The starting design was a 69-residue helical minibinder directed at an Fe-Mn superoxide dismutase family protein from the Terrabacteria group.

Target sequence: MQFYYEDKNLYRILDEAEFWKRQESEHTTVIRQIVPNLEKNYARQLSEFKQTFDKTEGTLVQYIELLNRSKGFISYELEQRILRMIEIALRHSKHFIIFLDQLLTESEAVKDNRIAIVVINHIRRESEYFVGITESFLYADHHTNGY

Starting design: SDLTLEEVAVELKEIFRKYKRENGFSESLYVQFLQILQKLVDRDAESEEEAERIKRAFKERMDEAVEER

Backbone model:
Amino acid sequence: MQFYYEDKNLYRILDEAEFWKRQESEHTTVIRQIVPNLEKNYARQLSEFKQTFDKTEGTLVQYIELLNRSKGFISYELEQRILRMIEIALRHSKHFIIFLDQLLTESEAVKDNRIAIVVINHIRRESEYFVGITESFLYADHHTNGY
Amino acid sequence: SDLTLEEVAVELKEIFRKYKRENGFSESLYVQFLQILQKLVDRDAESEEEAERIKRAFKERMDEAVEER
């Protein structure tokens, strides 16, 4: 069996992942501004998400810079490291979506705030978009029927 | 608790203005806030005329926030 990636496809998903980690980090800040009375346990989790997104976005930038310097030559080992980082970024977005759903259903501060409900629902759909395109890239392998 | 659509628009603009002041301009958030308000007024406004008036006023407020120092 031979699976083939074009370098342009890897660059594209890497750029998407960097963009969406930056967006998700911005979204954590927006939520804190909208809900200043957010319960302390949720505020702590939100801060942890921001740190995770910032760290992941920084790592993705390093890979983008490495690819730019490689001028299109990518070793198999480097490609596999990038793909593992993309899978990590995907997992972080899935966890964030679960957390956002928890806010909408369990946080009294969020439930009492019409603006928070509207914005958090939008933010969740944005993270769902990234999950969708990334799963399509990683798992829509057209010769397997995996998850 | 029962904010009017105009009050929501003002509050969304203030949230964006505060974000921009503290973190710098985000073109993505600007577009997203326009999209959020548009969806909300299209769903909840009492008339198409009210929806368009609120969307226009919101766009003007957002653009003013972008132009602030």

All structures and effects on binding described here were computed predictions, not measurements.

The binder rested its first two helices against a mostly helical site. Its Leu3, Val8 and Glu11 gathered around target Ile115, while its Ile15, Tyr19, Leu29 and Phe33 covered the stretch from target Glu26 to Ile34. Binder Gln32 hydrogen-bonded to target Gln23, His27 and His122, and binder Asp44 formed a salt bridge with target Arg114. Each variant was compared with the template, the best design up to that point.

## Variant 1: S26K and F33E

Against the starting template, S26K/F33E was predicted to be far worse. Binder Ser26, in a loop, had hydrogen-bonded to target Glu26, and binder Phe33 had rested on target Val30. The variant could not be placed reliably. A carboxylate facing valine was a plausible cause, though neither replacement was tested alone.

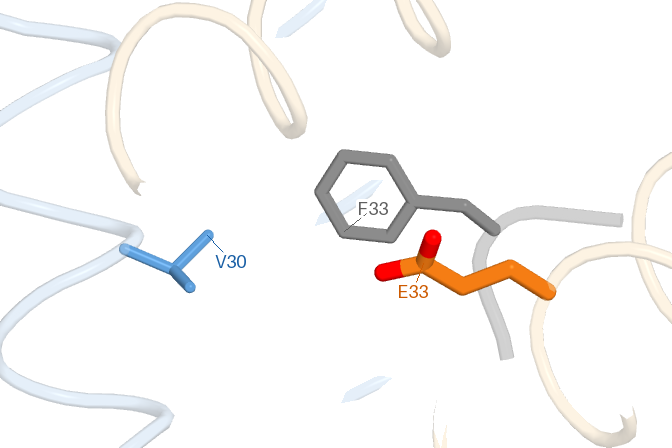
F33E near target Val30, overlaid on the template's pose, with the old side chain gray, the new one orange and target residues blue. These views use one predicted model apiece and draw its polar contacts as dashes; the text counts only contacts that most of the models share.

## Variant 2: L40I

With L40I, predicted engagement of the target intensified. Leu40, on the binder's second helix, had only grazed target Arg114 and Val118, whereas Ile40 settled against target His122. The pose shifted: binder Val8 reached target Val118 and binder Leu12 reached target Ile115, while the backbone hydrogen bond from binder Leu3 to target Arg114 was lost. Isoleucine branches closer to the backbone, which may have let the helices seat better. This variant became the template.

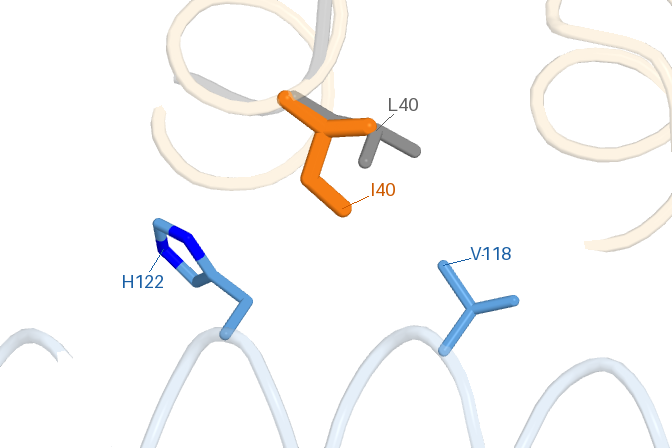
L40I with target Val118 and His122, the old binder overlaid on the new pose.

## Variant 3: L12D and Q32G

Together, L12D and Q32G sharply decreased predicted affinity. Binder Leu12 had touched target Ile115, and binder Gln32 had hydrogen-bonded to target Gln23, Glu26 and His27. No dependable pose emerged. Either a charge on the hydrophobic face or the loss of glutamine's bonds could have been responsible.

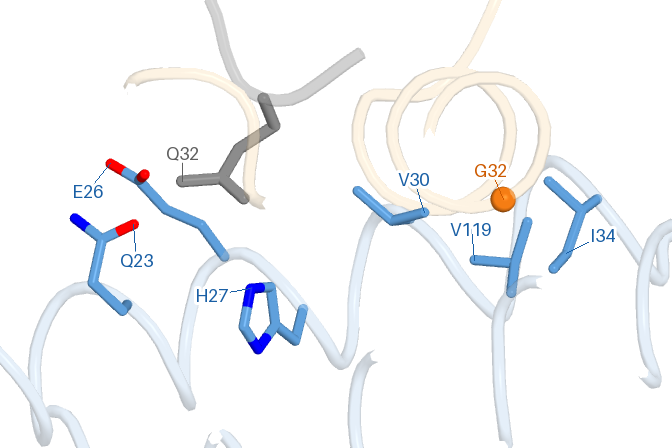
Q32G overlaid on the template's pose, with target residues including Gln23, Glu26, His27 and Val30.

## Variant 4: K18R

Modelled binding of the K18R variant was essentially unchanged. At this position on the binder's first helix, neither lysine nor arginine held a lasting contact with the target. Binder Ile15 gained a contact with target Ile115, to no evident benefit, and the template was kept.

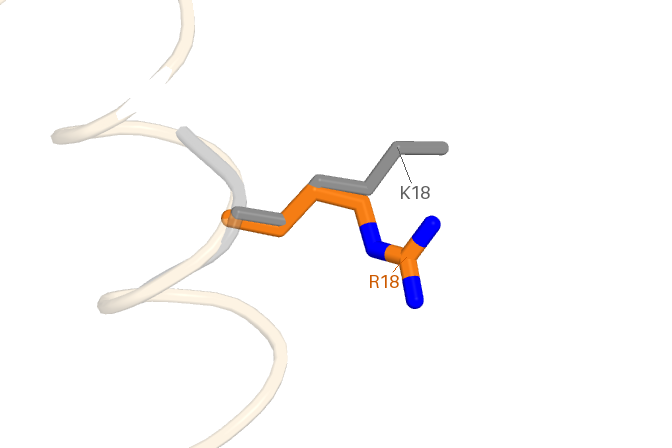
K18R, with no target residue near enough to be drawn.

## Variant 5: V8L and Q32T

V8L/Q32T came out far worse than the template in the prediction. Binder Val8 had touched target Ile115 and Val118, but Leu8 kept only Ile115. Binder Thr32 hydrogen-bonded to target Glu126 in place of Gln23, Glu26 and His27. The pose shifted, and binder Leu3 and Leu12 lost contacts. Threonine was probably too short to stand in for glutamine, although the larger Leu8 may also have displaced the binder.

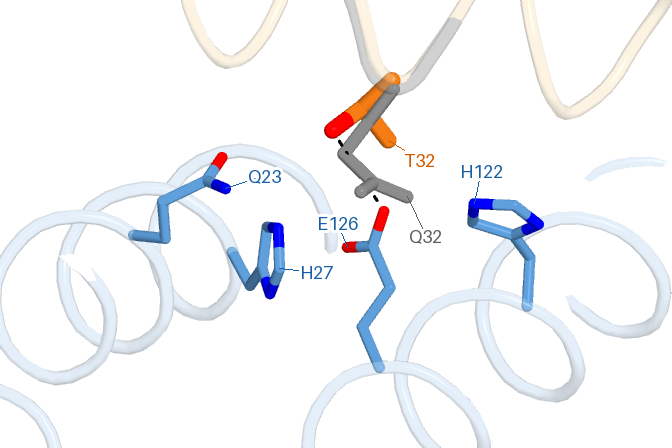
Q32T with target Gln23, His27, His122 and Glu126, the old binder overlaid on the new pose.

## Variant 6: Y19W and L29I

With Y19W and L29I, computed engagement waned greatly. Binder Trp19 still lay against target Gln33, as tyrosine had, and added a hydrogen bond to it. Binder Leu29 had spanned target Thr29, Val30 and Gln33, while Ile29 reached only Thr29. Lost coverage or the bulk of tryptophan may have outweighed the new bond.

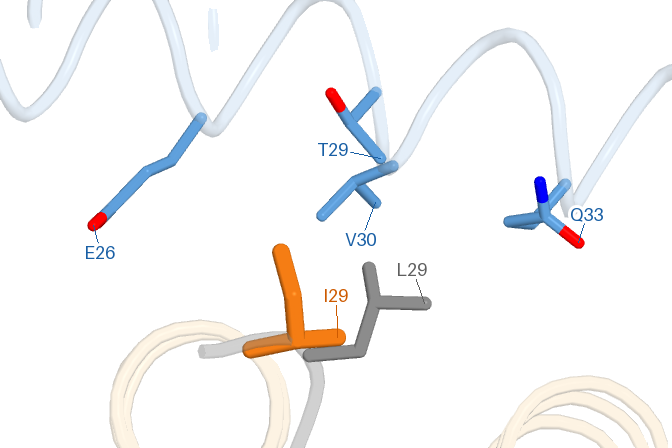
L29I with target Glu26, Thr29, Val30 and Gln33.

## Variant 7: E22Q

E22Q did not appreciably alter predicted affinity. In this template, binder Glu22 had no stable partner on the target, and glutamine found none either. Removing the charge apparently mattered little, and the replacement was not kept.

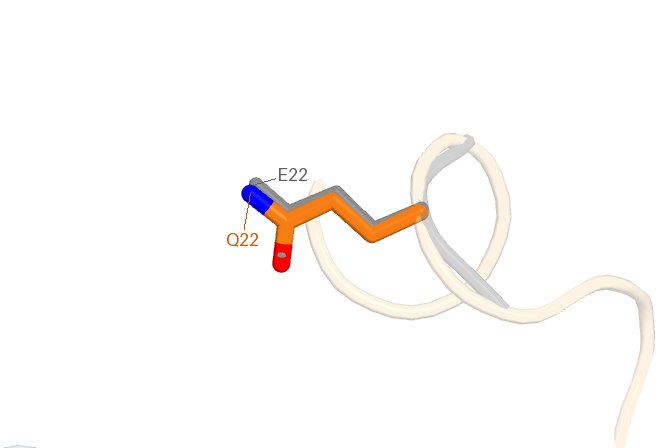
E22Q, with no target residue within drawing range.

## Variant 8: I15G and K18R

Predicted binding of the I15G/K18R variant was improved. Binder Ile15 had leaned on target Gln33 and Ile34, whereas Gly15 hardly reached Gln33. Binder Arg18 now lay against Pro36 in a target loop, which lysine had not done. Binder Tyr19 gained a contact with target Thr29 and a backbone hydrogen bond to target Gln33. Binder Leu12 moved from target Ile115 to Val119, and binder Val8 and Leu29 each gave up some packing.

K18R alone had been neutral, so removing the side chain at position 15 may have made room for a closer approach. I15G was never tested alone, however. Both replacements were carried into the new template.

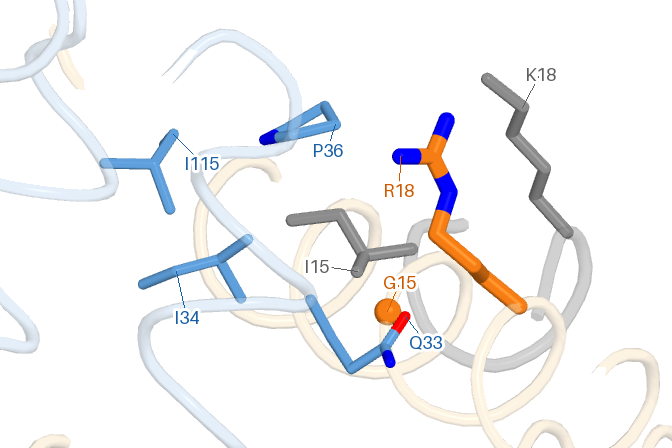
I15G and K18R with target Gln33, Ile34, Pro36 and Ile115.

## Variant 9: F25Y and Q35R

F25Y/Q35R was predicted to be about equivalent to the template. Binder position 25, in a loop, made no lasting target contact with either ring. Binder Gln35 had just brushed target Gln23, while Arg35 formed a salt bridge with target Glu126. Binder Lys39 lost its own bridge to that glutamate, so the acid had changed partners. The template stayed.

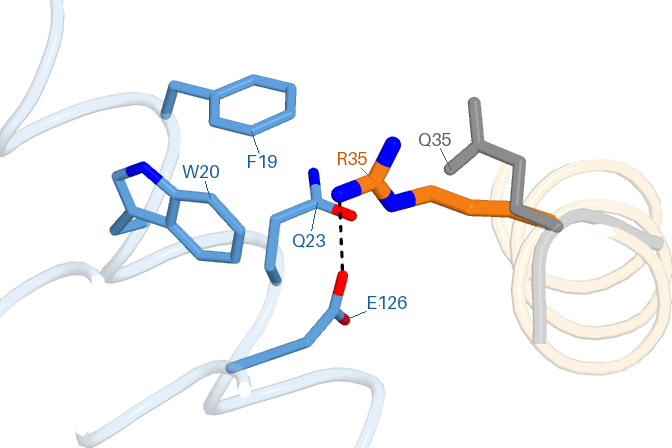
Q35R with target Phe19, Trp20, Gln23 and Glu126.

## Variant 10: R18M

With R18M, modelled engagement weakened. Binder Met18 lost arginine's contact with target Pro36 and only skimmed target Gln33. The hydrogen bond between binder Glu22 and target Gln33 also disappeared. This single replacement suggested that arginine was useful once Gly15 was present, perhaps because its long, flat-ended side chain could lie along the proline ring.

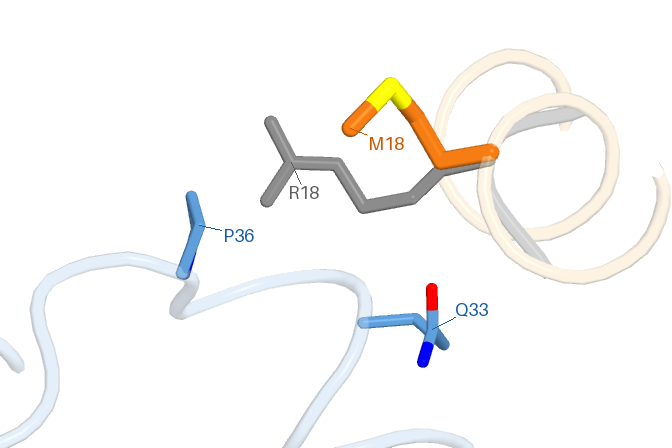
R18M with target Gln33 and Pro36.

## Variant 11: L3K and Y19P

L3K with Y19P greatly lowered predicted affinity. Binder Leu3 had nestled against target Arg114 and Ile115, and binder Tyr19 against target Thr29 and Gln33. The variant's placement was uncertain. Lysine would bring a positive charge near the target's arginine, and proline would remove the ring and probably distort the first helix, so either could have done the damage.

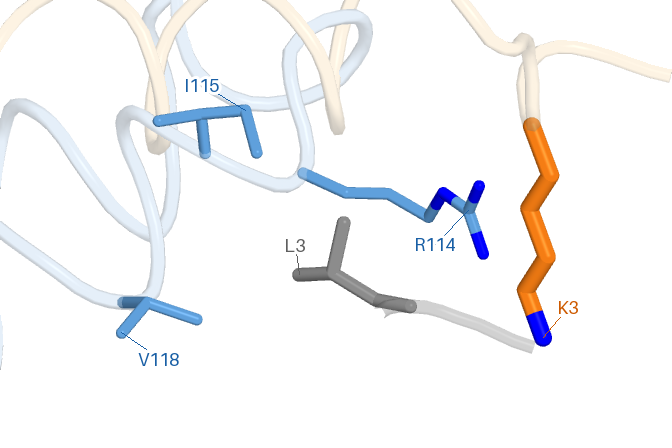
L3K overlaid on the template's pose, with target Arg114, Ile115 and Val118.

## Variant 12: Q35R

With Q35R alone, computed binding was practically unchanged. Binder Arg35 again bridged to target Glu126, and binder Lys39 again let go of it. Pairing with an acid that already had a partner seemed to add little, and the replacement was not adopted.

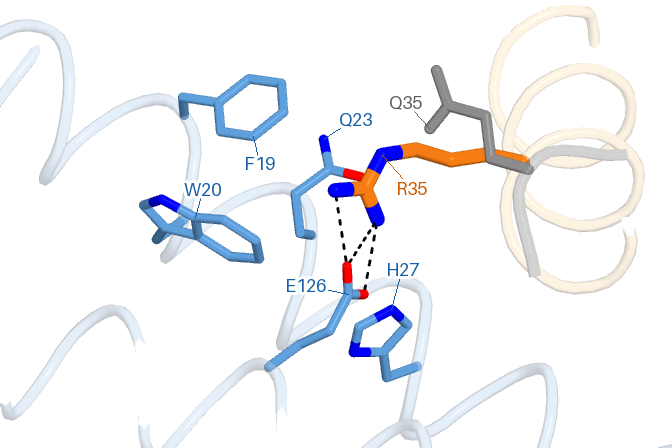
Q35R with target Phe19, Trp20, Gln23, His27 and Glu126.

## Variant 13: E22Q and Q38N

Set against the template, E22Q/Q38N was predicted to be roughly equal. Binder Glu22 now hydrogen-bonded to target Gln33, and Gln22 preserved that bond, which evidently needed no charge. Binder position 38 had no regular target contact before or after. Neither replacement was kept.

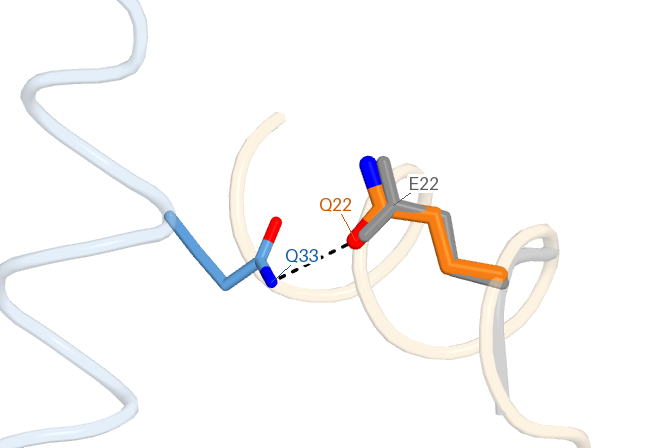
E22Q with target Gln33.

## Variant 14: I54V

With I54V, predicted engagement persisted at about the same level. This position lay on the binder's third helix, and neither side chain held a contact with the target. Trimming a methyl group there appeared harmless, and the template stood.

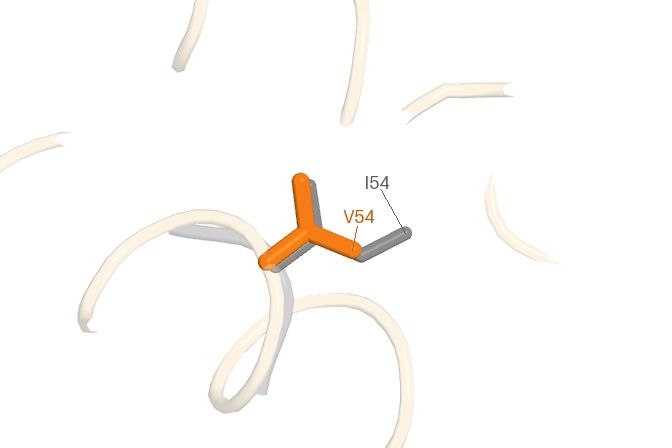
I54V, with no target residue close enough to show.

## Variant 15: L12Y

L12Y caused a large drop in predicted affinity. Binder Leu12 had touched target Val119, while Tyr12 touched target Ile34 and Ile115 as well. The added contacts did not explain the outcome. Possibly the large ring and its hydroxyl fitted poorly among these aliphatic side chains.

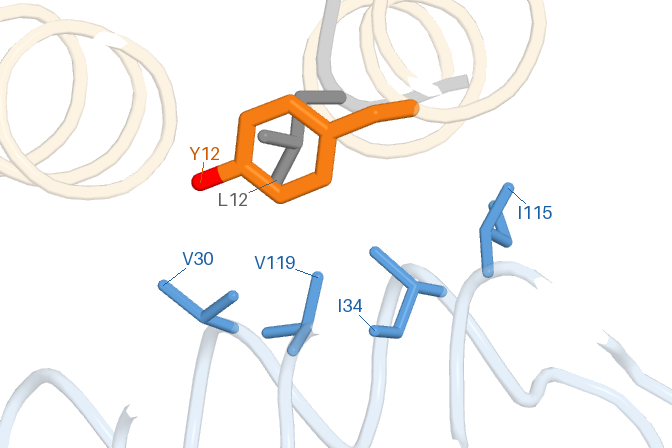
L12Y with target Val30, Ile34, Ile115 and Val119.

## Variant 16: Q35R and Q38N

Modelled binding of Q35R/Q38N was about the same as the template's. Binder Arg35 bridged to target Glu126, and binder Asn38 found no steady partner. This time binder Lys39 did not lose its bridge, so an exchange of partners could not fully explain the neutrality of Q35R. A salt bridge exposed to water may simply have been worth little here. The template was retained.

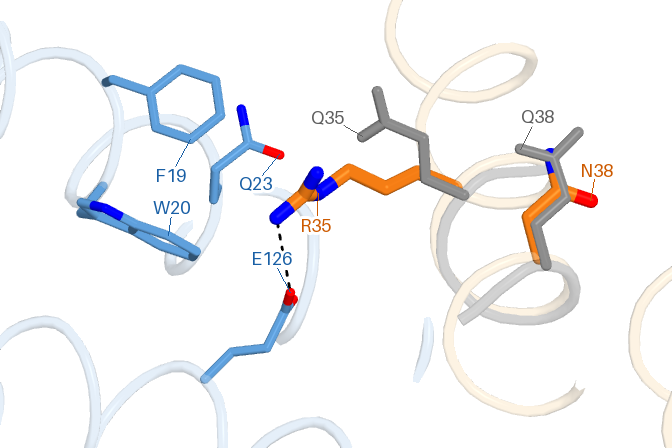
Q35R and Q38N, with target Phe19, Trp20, Gln23 and Glu126.

## Variant 17: L29M and Q35R

In the prediction, L29M/Q35R was on a par with the template. Binder Met29 lay against target Glu26 and Thr29 just as leucine had, and binder Arg35 took target Glu126 from binder Lys39. Since Q35R alone was neutral, flexible methionine appeared to be an adequate substitute for leucine. Neither replacement went forward.

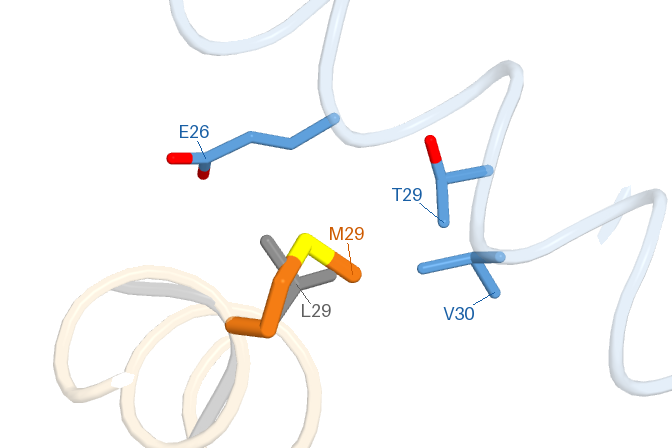
L29M with target Glu26, Thr29 and Val30.

## Variant 18: E22I and L29F

With E22I and L29F, expected engagement fell steeply, and no trustworthy pose was found. Isoleucine could not supply binder Glu22's hydrogen bond to target Gln33. Phenylalanine may have been too bulky and rigid for binder Leu29's place beside target Glu26 and Thr29. The two effects could not be separated.

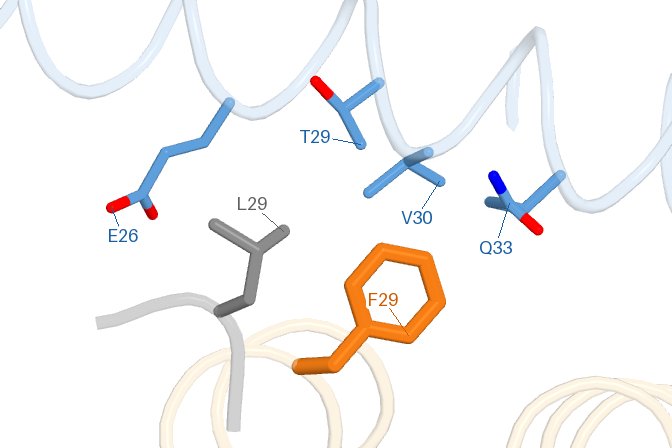
L29F with target Glu26, Thr29, Val30 and Gln33.

## Variant 19: V8Y and F33L

V8Y with F33L severely reduced predicted affinity. Binder Val8 had rested on target Ile115 and binder Phe33 on target Val30, but the variant's position was left unresolved. Tyrosine may have crowded the first site, or leucine may have underfilled the second.

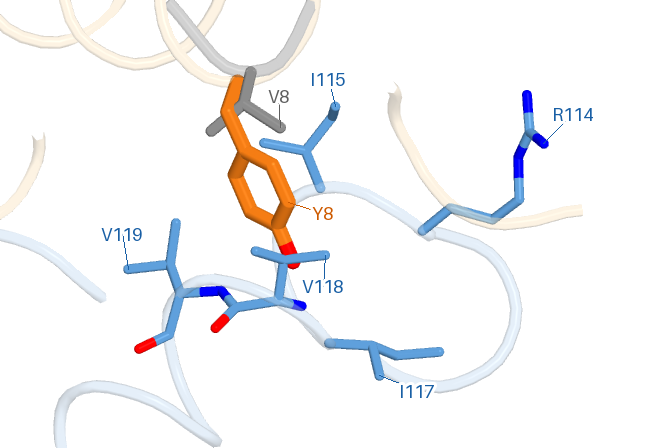
V8Y overlaid on the template's pose, with target Arg114, Ile115, Ile117, Val118 and Val119.

## The final design

The best design was variant 8, carrying I15G, K18R and L40I. It was predicted to bind far better than the starting design, with a confidently modelled interface.

Final sequence: SDLTLEEVAVELKEGFRRYKRENGFSESLYVQFLQILQKIVDRDAESEEEAERIKRAFKERMDEAVEER

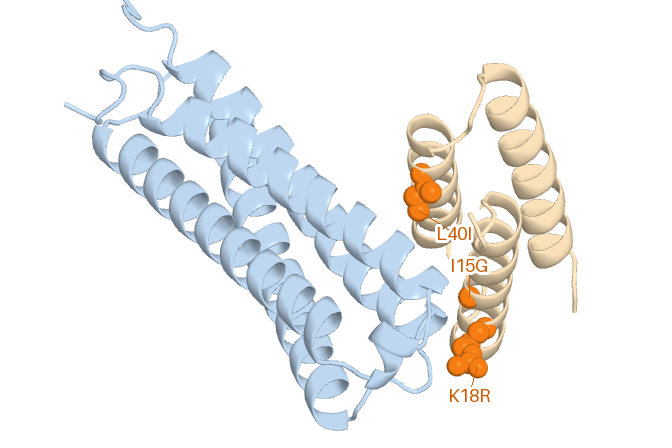
The final complex, with the target pale blue, the binder pale orange and side chains differing from the start as orange spheres.

## What this target wants

The predictions favored closely fitted hydrophobic side chains over target Val30, Ile115, Val118, Val119 and His122. The binder supplied Leu3, Val8, Leu12, Phe33, Ile36 and Ile40, with isoleucine preferred to leucine at 40. Along the target's Gln33 and Pro36 edge, they favored binder Gly15 together with Arg18, alongside Tyr19. Binder position 29 accepted leucine or methionine.

Among polar residues, the favored designs kept binder Gln32 bonded to target Gln23, Glu26 and His27, a glutamate or glutamine at binder position 22 facing target Gln33, and binder Lys39 near target Glu126. Arginine at binder position 35 and conservative replacements at 25, 38 and 54 brought no predicted gain.

The predictions argued against tyrosine at binder position 12 and methionine at 18. Less certainly, because these replacements came in pairs, they disfavored charges on the hydrophobic face, larger side chains at 8, shorter ones at 32, and replacing Tyr19 or Phe33. Overall, they favored a good fit over added bulk or added contacts.